# Nanobody variants against Sphingomonas thymidylate synthase

The target was thymidylate synthase from Sphingomonas: MARADLDTPVRRSTSAATAEIDGQLVALDINKGVCYGLNEVGTRIWGLIDAPMSARAISAILVDEYDVDQATAEEQTLDLILELLAAELAISA

The starting nanobody, numbered sequentially, was: QLQLVESGGGLVQAGGSMRLSCAASRNIADLVVGWHRQAPGKQRELVAKIVRDVTIYADSVKGRFTISRDNTKNTVYLQMNSLKVEDTAVYYCAAKEPFSAPKYWGQGTQVTVSS

Co-folded model of the target and the binder:
Amino acid sequence: MARADLDTPVRRSTSAATAEIDGQLVALDINKGVCYGLNEVGTRIWGLIDAPMSARAISAILVDEYDVDQATAEEQTLDLILELLAAELAISA
Amino acid sequence: QLQLVESGGGLVQAGGSMRLSCAASRNIADLVVGWHRQAPGKQRELVAKIVRDVTIYADSVKGRFTISRDNTKNTVYLQMNSLKVEDTAVYYCAAKEPFSAPKYWGQGTQVTVSS
Repeated sequence: MARADLDTPVRRSTSAATAEIDGQLVALDINKGVCYGLNEVGTRIWGLIDAPMSARAISAILVDEYDVDQATAEEQTLDLILELLAAELAISA
Repeated sequence: QLQLVESGGGLVQAGGSMRLSCAASRNIADLVVGWHRQAPGKQRELVAKIVRDVTIYADSVKGRFTISRDNTKNTVYLQMNSLKVEDTAVYYCAAKEPFSAPKYWGQGTQVTVSS
């Protein structure tokens, strides 16, 4: 069972496969045979979880780097983290 | 098109329990489904989300709330235990396809926790 909250550190799965196409990161879910595109903020989050990082820490970075409030940053970060964990592209650390 | 209908809200005393339901108009097995809440005068905040067997909870509800789903009924549940006055809010169900897809919202159900 995988569980995450604002303070659960996550990192990229070592088996995750990605490519950048036209400035958009594309991730492969090998088990479902589908590719997922990430937007600019999602691509930034992907870069940040090269090492373990919590959604709270990621959100603080996004507030500093983008014109976004903390609550919005936390919601978007948690959404992406959940989806990455479900696709096995990220793991809890 | 996806329609979401929340139910199960109402008045409850602090320390009590309540279960919310969110019925979806189509299959939700591969959707990101979750609950948000908005208290008077505050911004809407995430409560819990689920996709497949992966769950996320807000800090304020961790250990007290449990999200679950029944794919045969296209329904997502929020079991709320040890309720506090600060849990008083309108609770919204939300769902989307994974990643960069738009989100669909229900109309909300009021939860009021009295001291």

Every structure and binding outcome here is a prediction from a modeled interface, not a measurement.

## Binder loops around the target helix

Trial 1 changed V to W at binder position 51, where valine had rested against target L82 and A86. Set against the starting design, the variant was a far stronger predicted binder and became the baseline. Tryptophan covered target E83, A86 and A87, probably burying more of the helix.

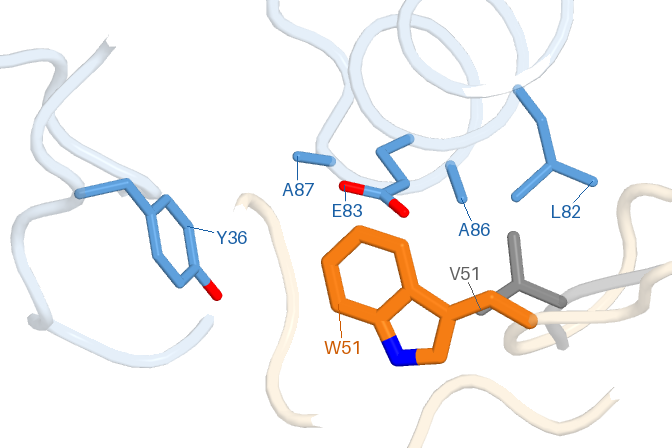
V to W at position 51, with the old side chain gray, the new one orange, and target Y36, L82, E83, A86 and A87 blue. Throughout, dashed lines are the polar contacts of just the one model drawn; the description keeps to bonds found in a majority of the models.

Trial 2 changed V to L at position 32, which had touched target E83. Predicted affinity stayed about the same, and the baseline was kept. Leucine also reached target L82, without evident benefit.

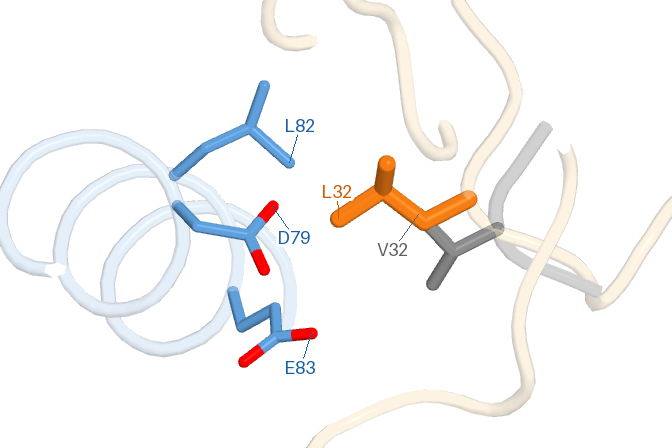
V to L at position 32, with target D79, L82 and E83.

Trial 3 changed P to M at position 98, where proline had lain against target Y36. The mutation greatly weakened the predicted interaction. No reliable binding geometry emerged; in this background, proline's rigidity may have helped shape CDR3.

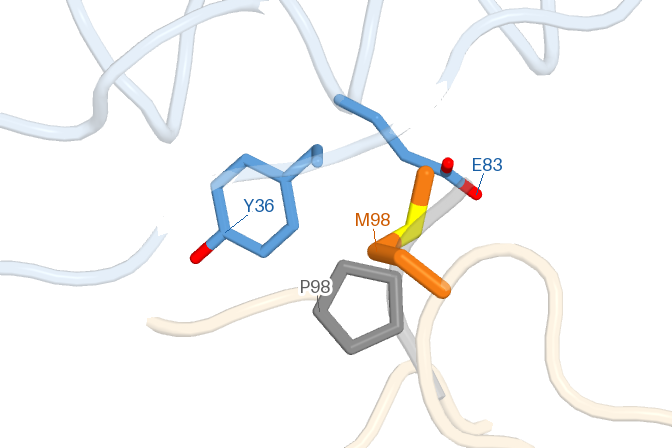
P to M at position 98, overlaid on the earlier pose, with target Y36 and E83.

Trial 4 changed I to Y at position 56, which had contacted target A4, L78 and L82. The variant was a far weaker predicted binder than the baseline. Tyrosine kept both leucines but lost A4. Binder K49 gained contacts while V32, R52 and D53 lost some, suggesting that the ring fitted here only at its neighbors' expense.

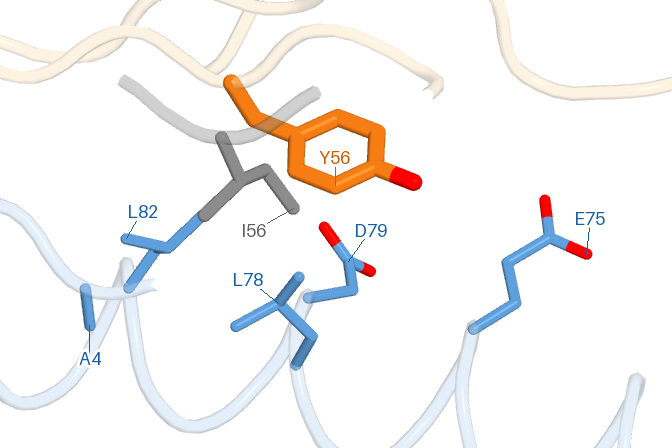
I to Y at position 56, with target A4, L78 and L82.

## Charged contacts and the CDR3 loop

Trial 5 changed K to Y at position 103, where lysine had made no consistent target contact. Predicted affinity was essentially unchanged, and the baseline stood. Tyrosine hydrogen-bonded to target D79 and binder W51 reached target Y36, apparently for no net gain.

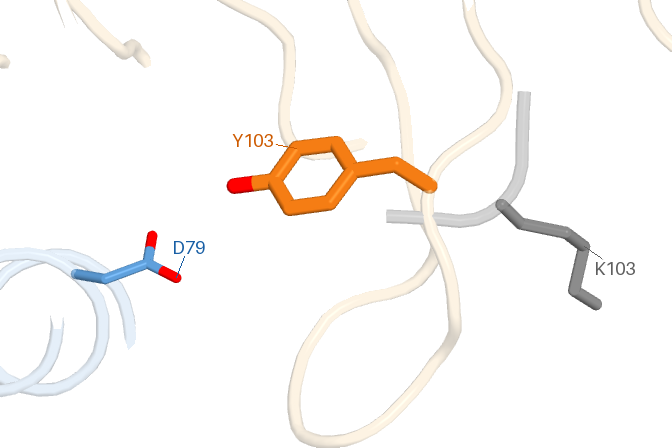
K to Y at position 103, with target D79.

Trial 6 changed R to D at position 52. Arginine had formed a salt bridge with target D29, hydrogen-bonded to the backbone of target A86, and lain against target K32 despite their like charges. The predicted interaction became far weaker. Aspartate held no lasting contact, and binder T55 and Y57 lost links to the target's N-terminal segment. It was probably too short, and unsuitably charged, to pair with D29.

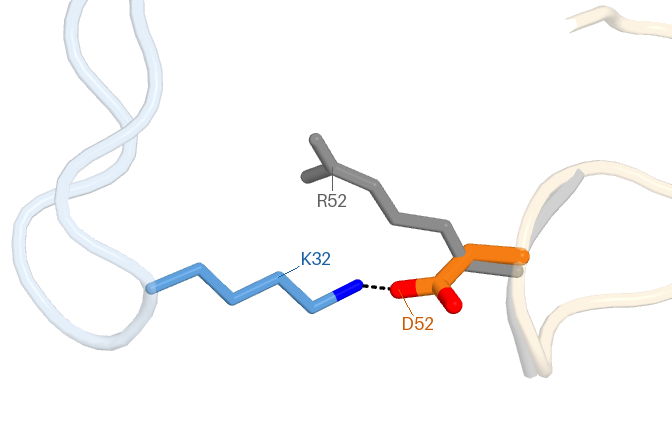
R to D at position 52, with the old binder overlaid on the new pose beside target K32.

Trial 7 changed the same bridging residue, R to Q at position 52. Against the baseline, this variant was a weaker predicted binder. Glutamine only grazed target K32 and A86. Since a neutral replacement also fell short, arginine's reach and positive charge likely both mattered.

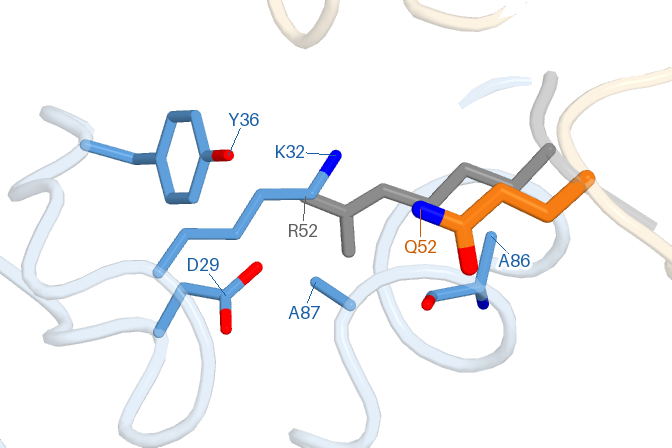
R to Q at position 52, with target D29, K32 and A86.

Trial 8 changed K to A at position 96, which had formed a salt bridge with target E83. Predicted affinity fell sharply. The variant could not be placed reliably, consistent with that charge pair anchoring CDR3.

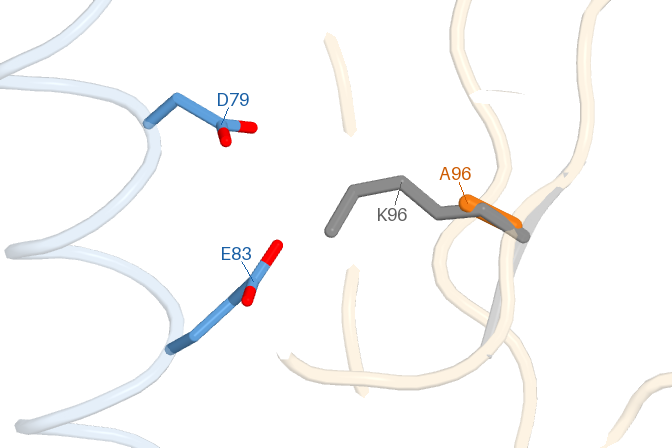
K to A at position 96, overlaid on the earlier pose, with target D79 and E83.

Trial 9 changed P to N at position 98, the proline against target Y36. This greatly weakened the predicted interaction and left the pose uncertain. Polar and hydrophobic replacements had now fared alike, suggesting that this baseline depended on proline's shape.

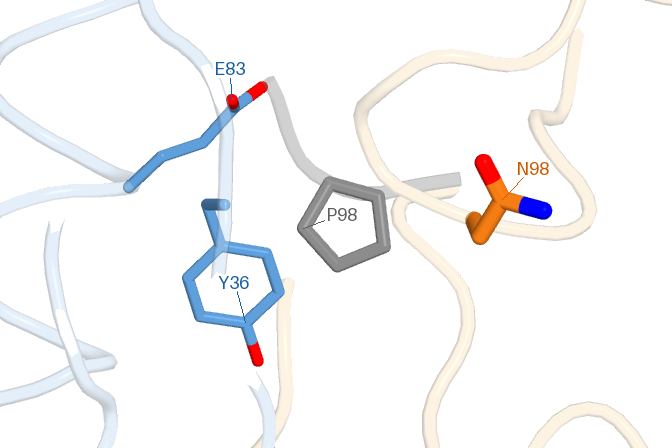
P to N at position 98, overlaid on the earlier pose, with target Y36 and E83.

## Packing along target L78 to A86

Trial 10 combined V to L at position 32, W to V at position 51, and P to M at position 98. On the target, valine had touched E83, tryptophan E83, A86 and A87, and proline Y36. The variant was a far stronger predicted binder and became the baseline. Binder L32 spanned target D79, L82 and E83, V51 returned to target L82 and A86, and M98 lay against target E83. Binder D30 and K103 gained salt bridges. Because methionine alone had been unfavorable, the mutations probably cooperated, perhaps with the smaller residue 51 freeing room near E83.

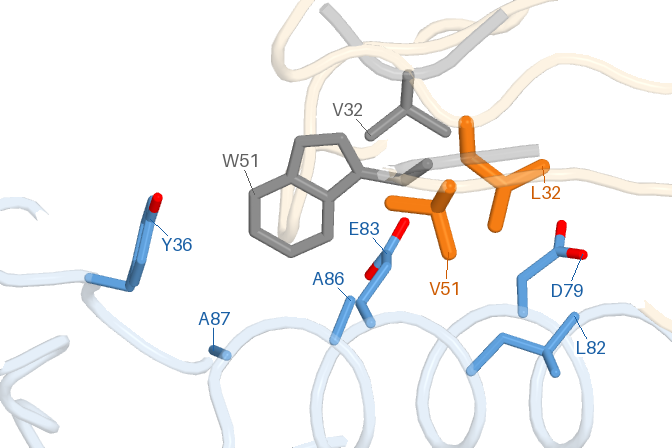
W to V at position 51 and V to L at position 32, with target D79, L82, E83 and A86.

Trial 11 changed I to V at position 56, which now touched target D5, L78 and L82. Predicted affinity held about level, so the baseline remained. Valine traded target D5 for A4 but kept both leucines, which apparently sufficed.

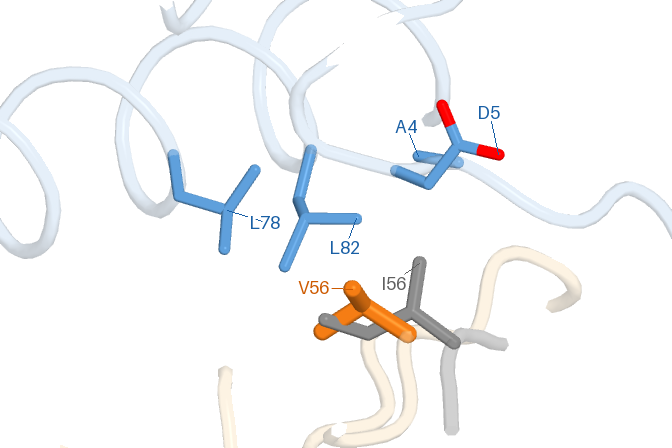
I to V at position 56, with target A4, D5, L78 and L82.

Trial 12 changed M to P at position 98, where methionine had contacted target E83. The predicted interaction was much weaker. Proline returned to target Y36, and binder F99 lost target A87. This isolated methionine as important in the new background, possibly because it helped seat F99.

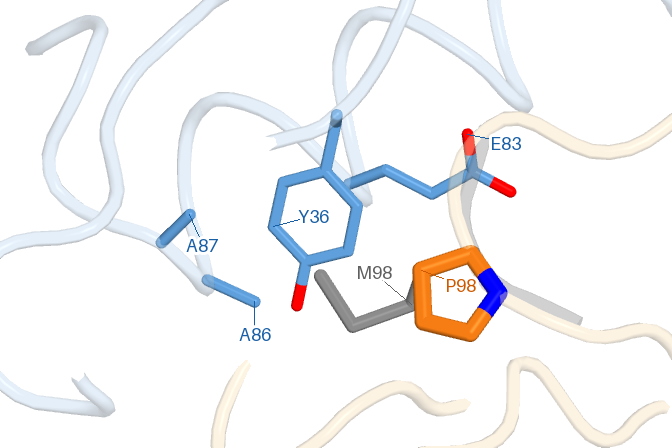
M to P at position 98, with target Y36, E83 and A87.

Trial 13 combined L to V at position 32, V to N at position 54, and M to P at position 98. On the target, leucine had touched D79, L82 and E83, valine L82, L85 and A86, and methionine E83. The variant was a far weaker predicted binder than the baseline and had no dependable pose. Proline alone had already been costly, so any penalty for polar asparagine on a hydrophobic patch could not be separated.

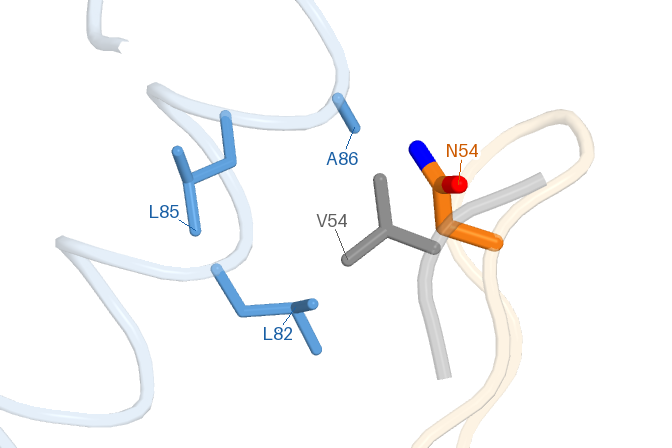
V to N at position 54, with target L82, L85 and A86.

Trial 14 again changed I to Y at position 56, beside target D5, L78 and L82. Predicted affinity improved, and the variant became the baseline. Tyrosine kept all three partners, while binder H36 gained a hydrogen bond to target E75 and binder K49 settled against target E75 and L78. The benefit may therefore have been indirect, and the contrast with trial 4 implied a dependence on binder positions 32, 51 or 98.

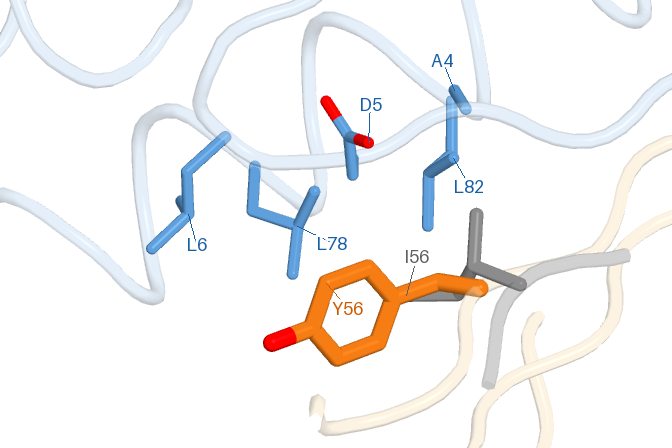
I to Y at position 56, with target D5, L6, L78 and L82.

## CDR2 between the target's N-terminus and helix

Trial 15 changed I to L at position 50, which had touched target M1. The predicted interaction was about the same, and the baseline was retained. The similar leucine preserved that contact, and the loss of binder Y57 and K62 contacts with target R3 and D5 carried no evident net cost.

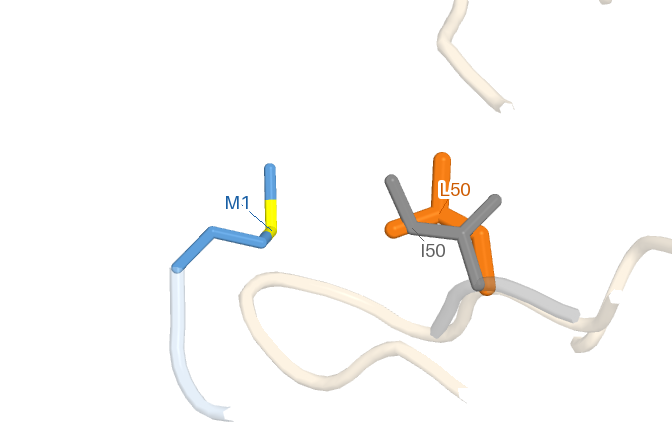
I to L at position 50, with target M1.

Trial 16 combined I to L at position 50, V to L at position 54, and F to Y at position 99. On the target, isoleucine had touched M1, valine L82, L85 and A86, and phenylalanine a pocket of Y36, L38, L80, E83, L84 and A87. Against the baseline, the variant was a weaker predicted binder. Binder L50 kept target M1, and L54 traded target L82 for A2. Y99 retained only target Y36, L80 and a backbone hydrogen bond to E83, while binder R52 lost its salt bridge. The added hydroxyl may have suited the largely hydrophobic pocket poorly, although position 54 could equally have been responsible.

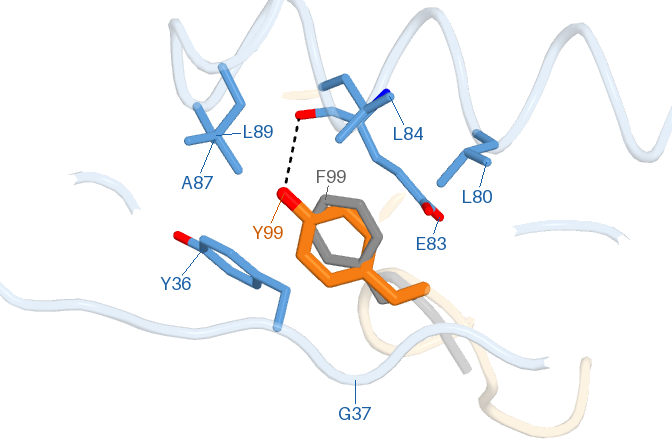
F to Y at position 99, with target Y36, L80, E83, L84 and A87.

Trial 17 changed V to L at position 51, next to target L82 and A86. Predicted affinity was little changed, leaving the baseline in place. Leucine exchanged target L82 for E83, and small gains and losses elsewhere seemed to balance.

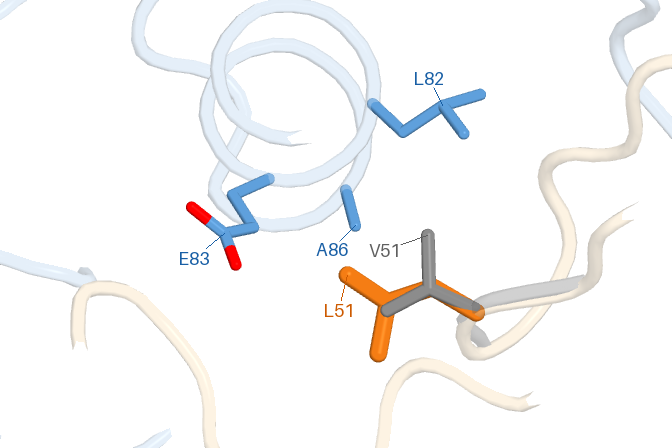
V to L at position 51, with target L82, E83 and A86.

Trial 18 combined R to Y at position 52, T to D at position 55, and Y to R at position 56. On the target, arginine had engaged D29, K32, Y36 and A86, threonine M1 and the backbone of A2 and A4, and tyrosine D5, L78 and L82. The predicted interaction weakened greatly. In a shifted pose, binder Y52 lay on target L82, L85 and A86, D55 had no stable partner, and R56 paired with target E75 and D79. The new salt bridges apparently could not replace the lost contacts, though no single mutation could be blamed.

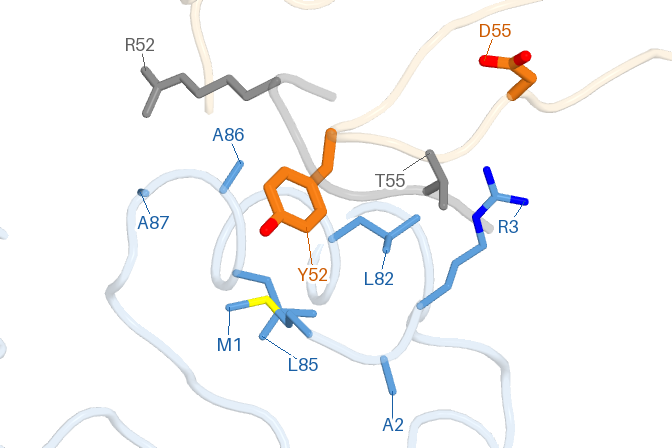
R to Y at position 52 and T to D at position 55, with target M1, A2, L82, L85 and A86.

## The interface as a whole

The best design came from trial 14 and was predicted to bind far more strongly than the start. It carried V to L at position 32, I to Y at position 56, and P to M at position 98.

Its sequence was: QLQLVESGGGLVQAGGSMRLSCAASRNIADLLVGWHRQAPGKQRELVAKIVRDVTYYADSVKGRFTISRDNTKNTVYLQMNSLKVEDTAVYYCAAKEMFSAPKYWGQGTQVTVSS

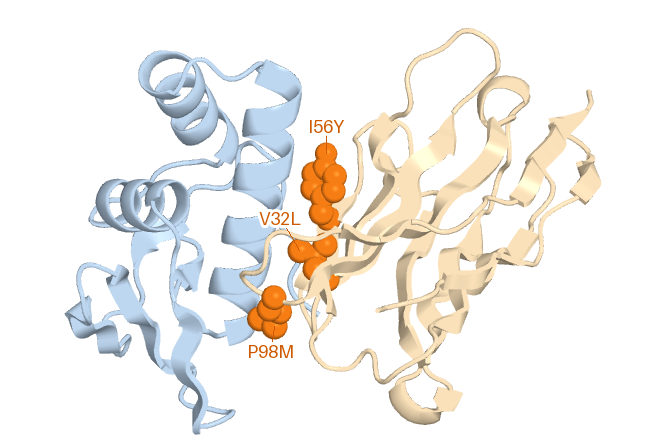
The final complex, with the target pale blue, the binder pale orange, and side chains differing from the start as orange spheres.

The predictions favored hydrophobic coverage of the target helix by binder L32, V51, V54, Y56 and M98, with F99 in the pocket beside target Y36. They also favored long, positive side chains at binder positions 52 and 96, paired with target D29 and E83. In the model, binder K49 and K103 met target E75 and D79, while the backbone of binder D53 and T55 held the target's N-terminal segment.

The predictions disfavored shorter acidic or neutral residues at position 52, alanine at 96, and the combinations that placed polar groups at 54 or 99. Conservative aliphatic swaps at 50 and 51 were tolerated. Methionine at 98 and tyrosine at 56 were favored alongside L32 and V51 but disfavored alongside V32 and W51, so these positions are best chosen together.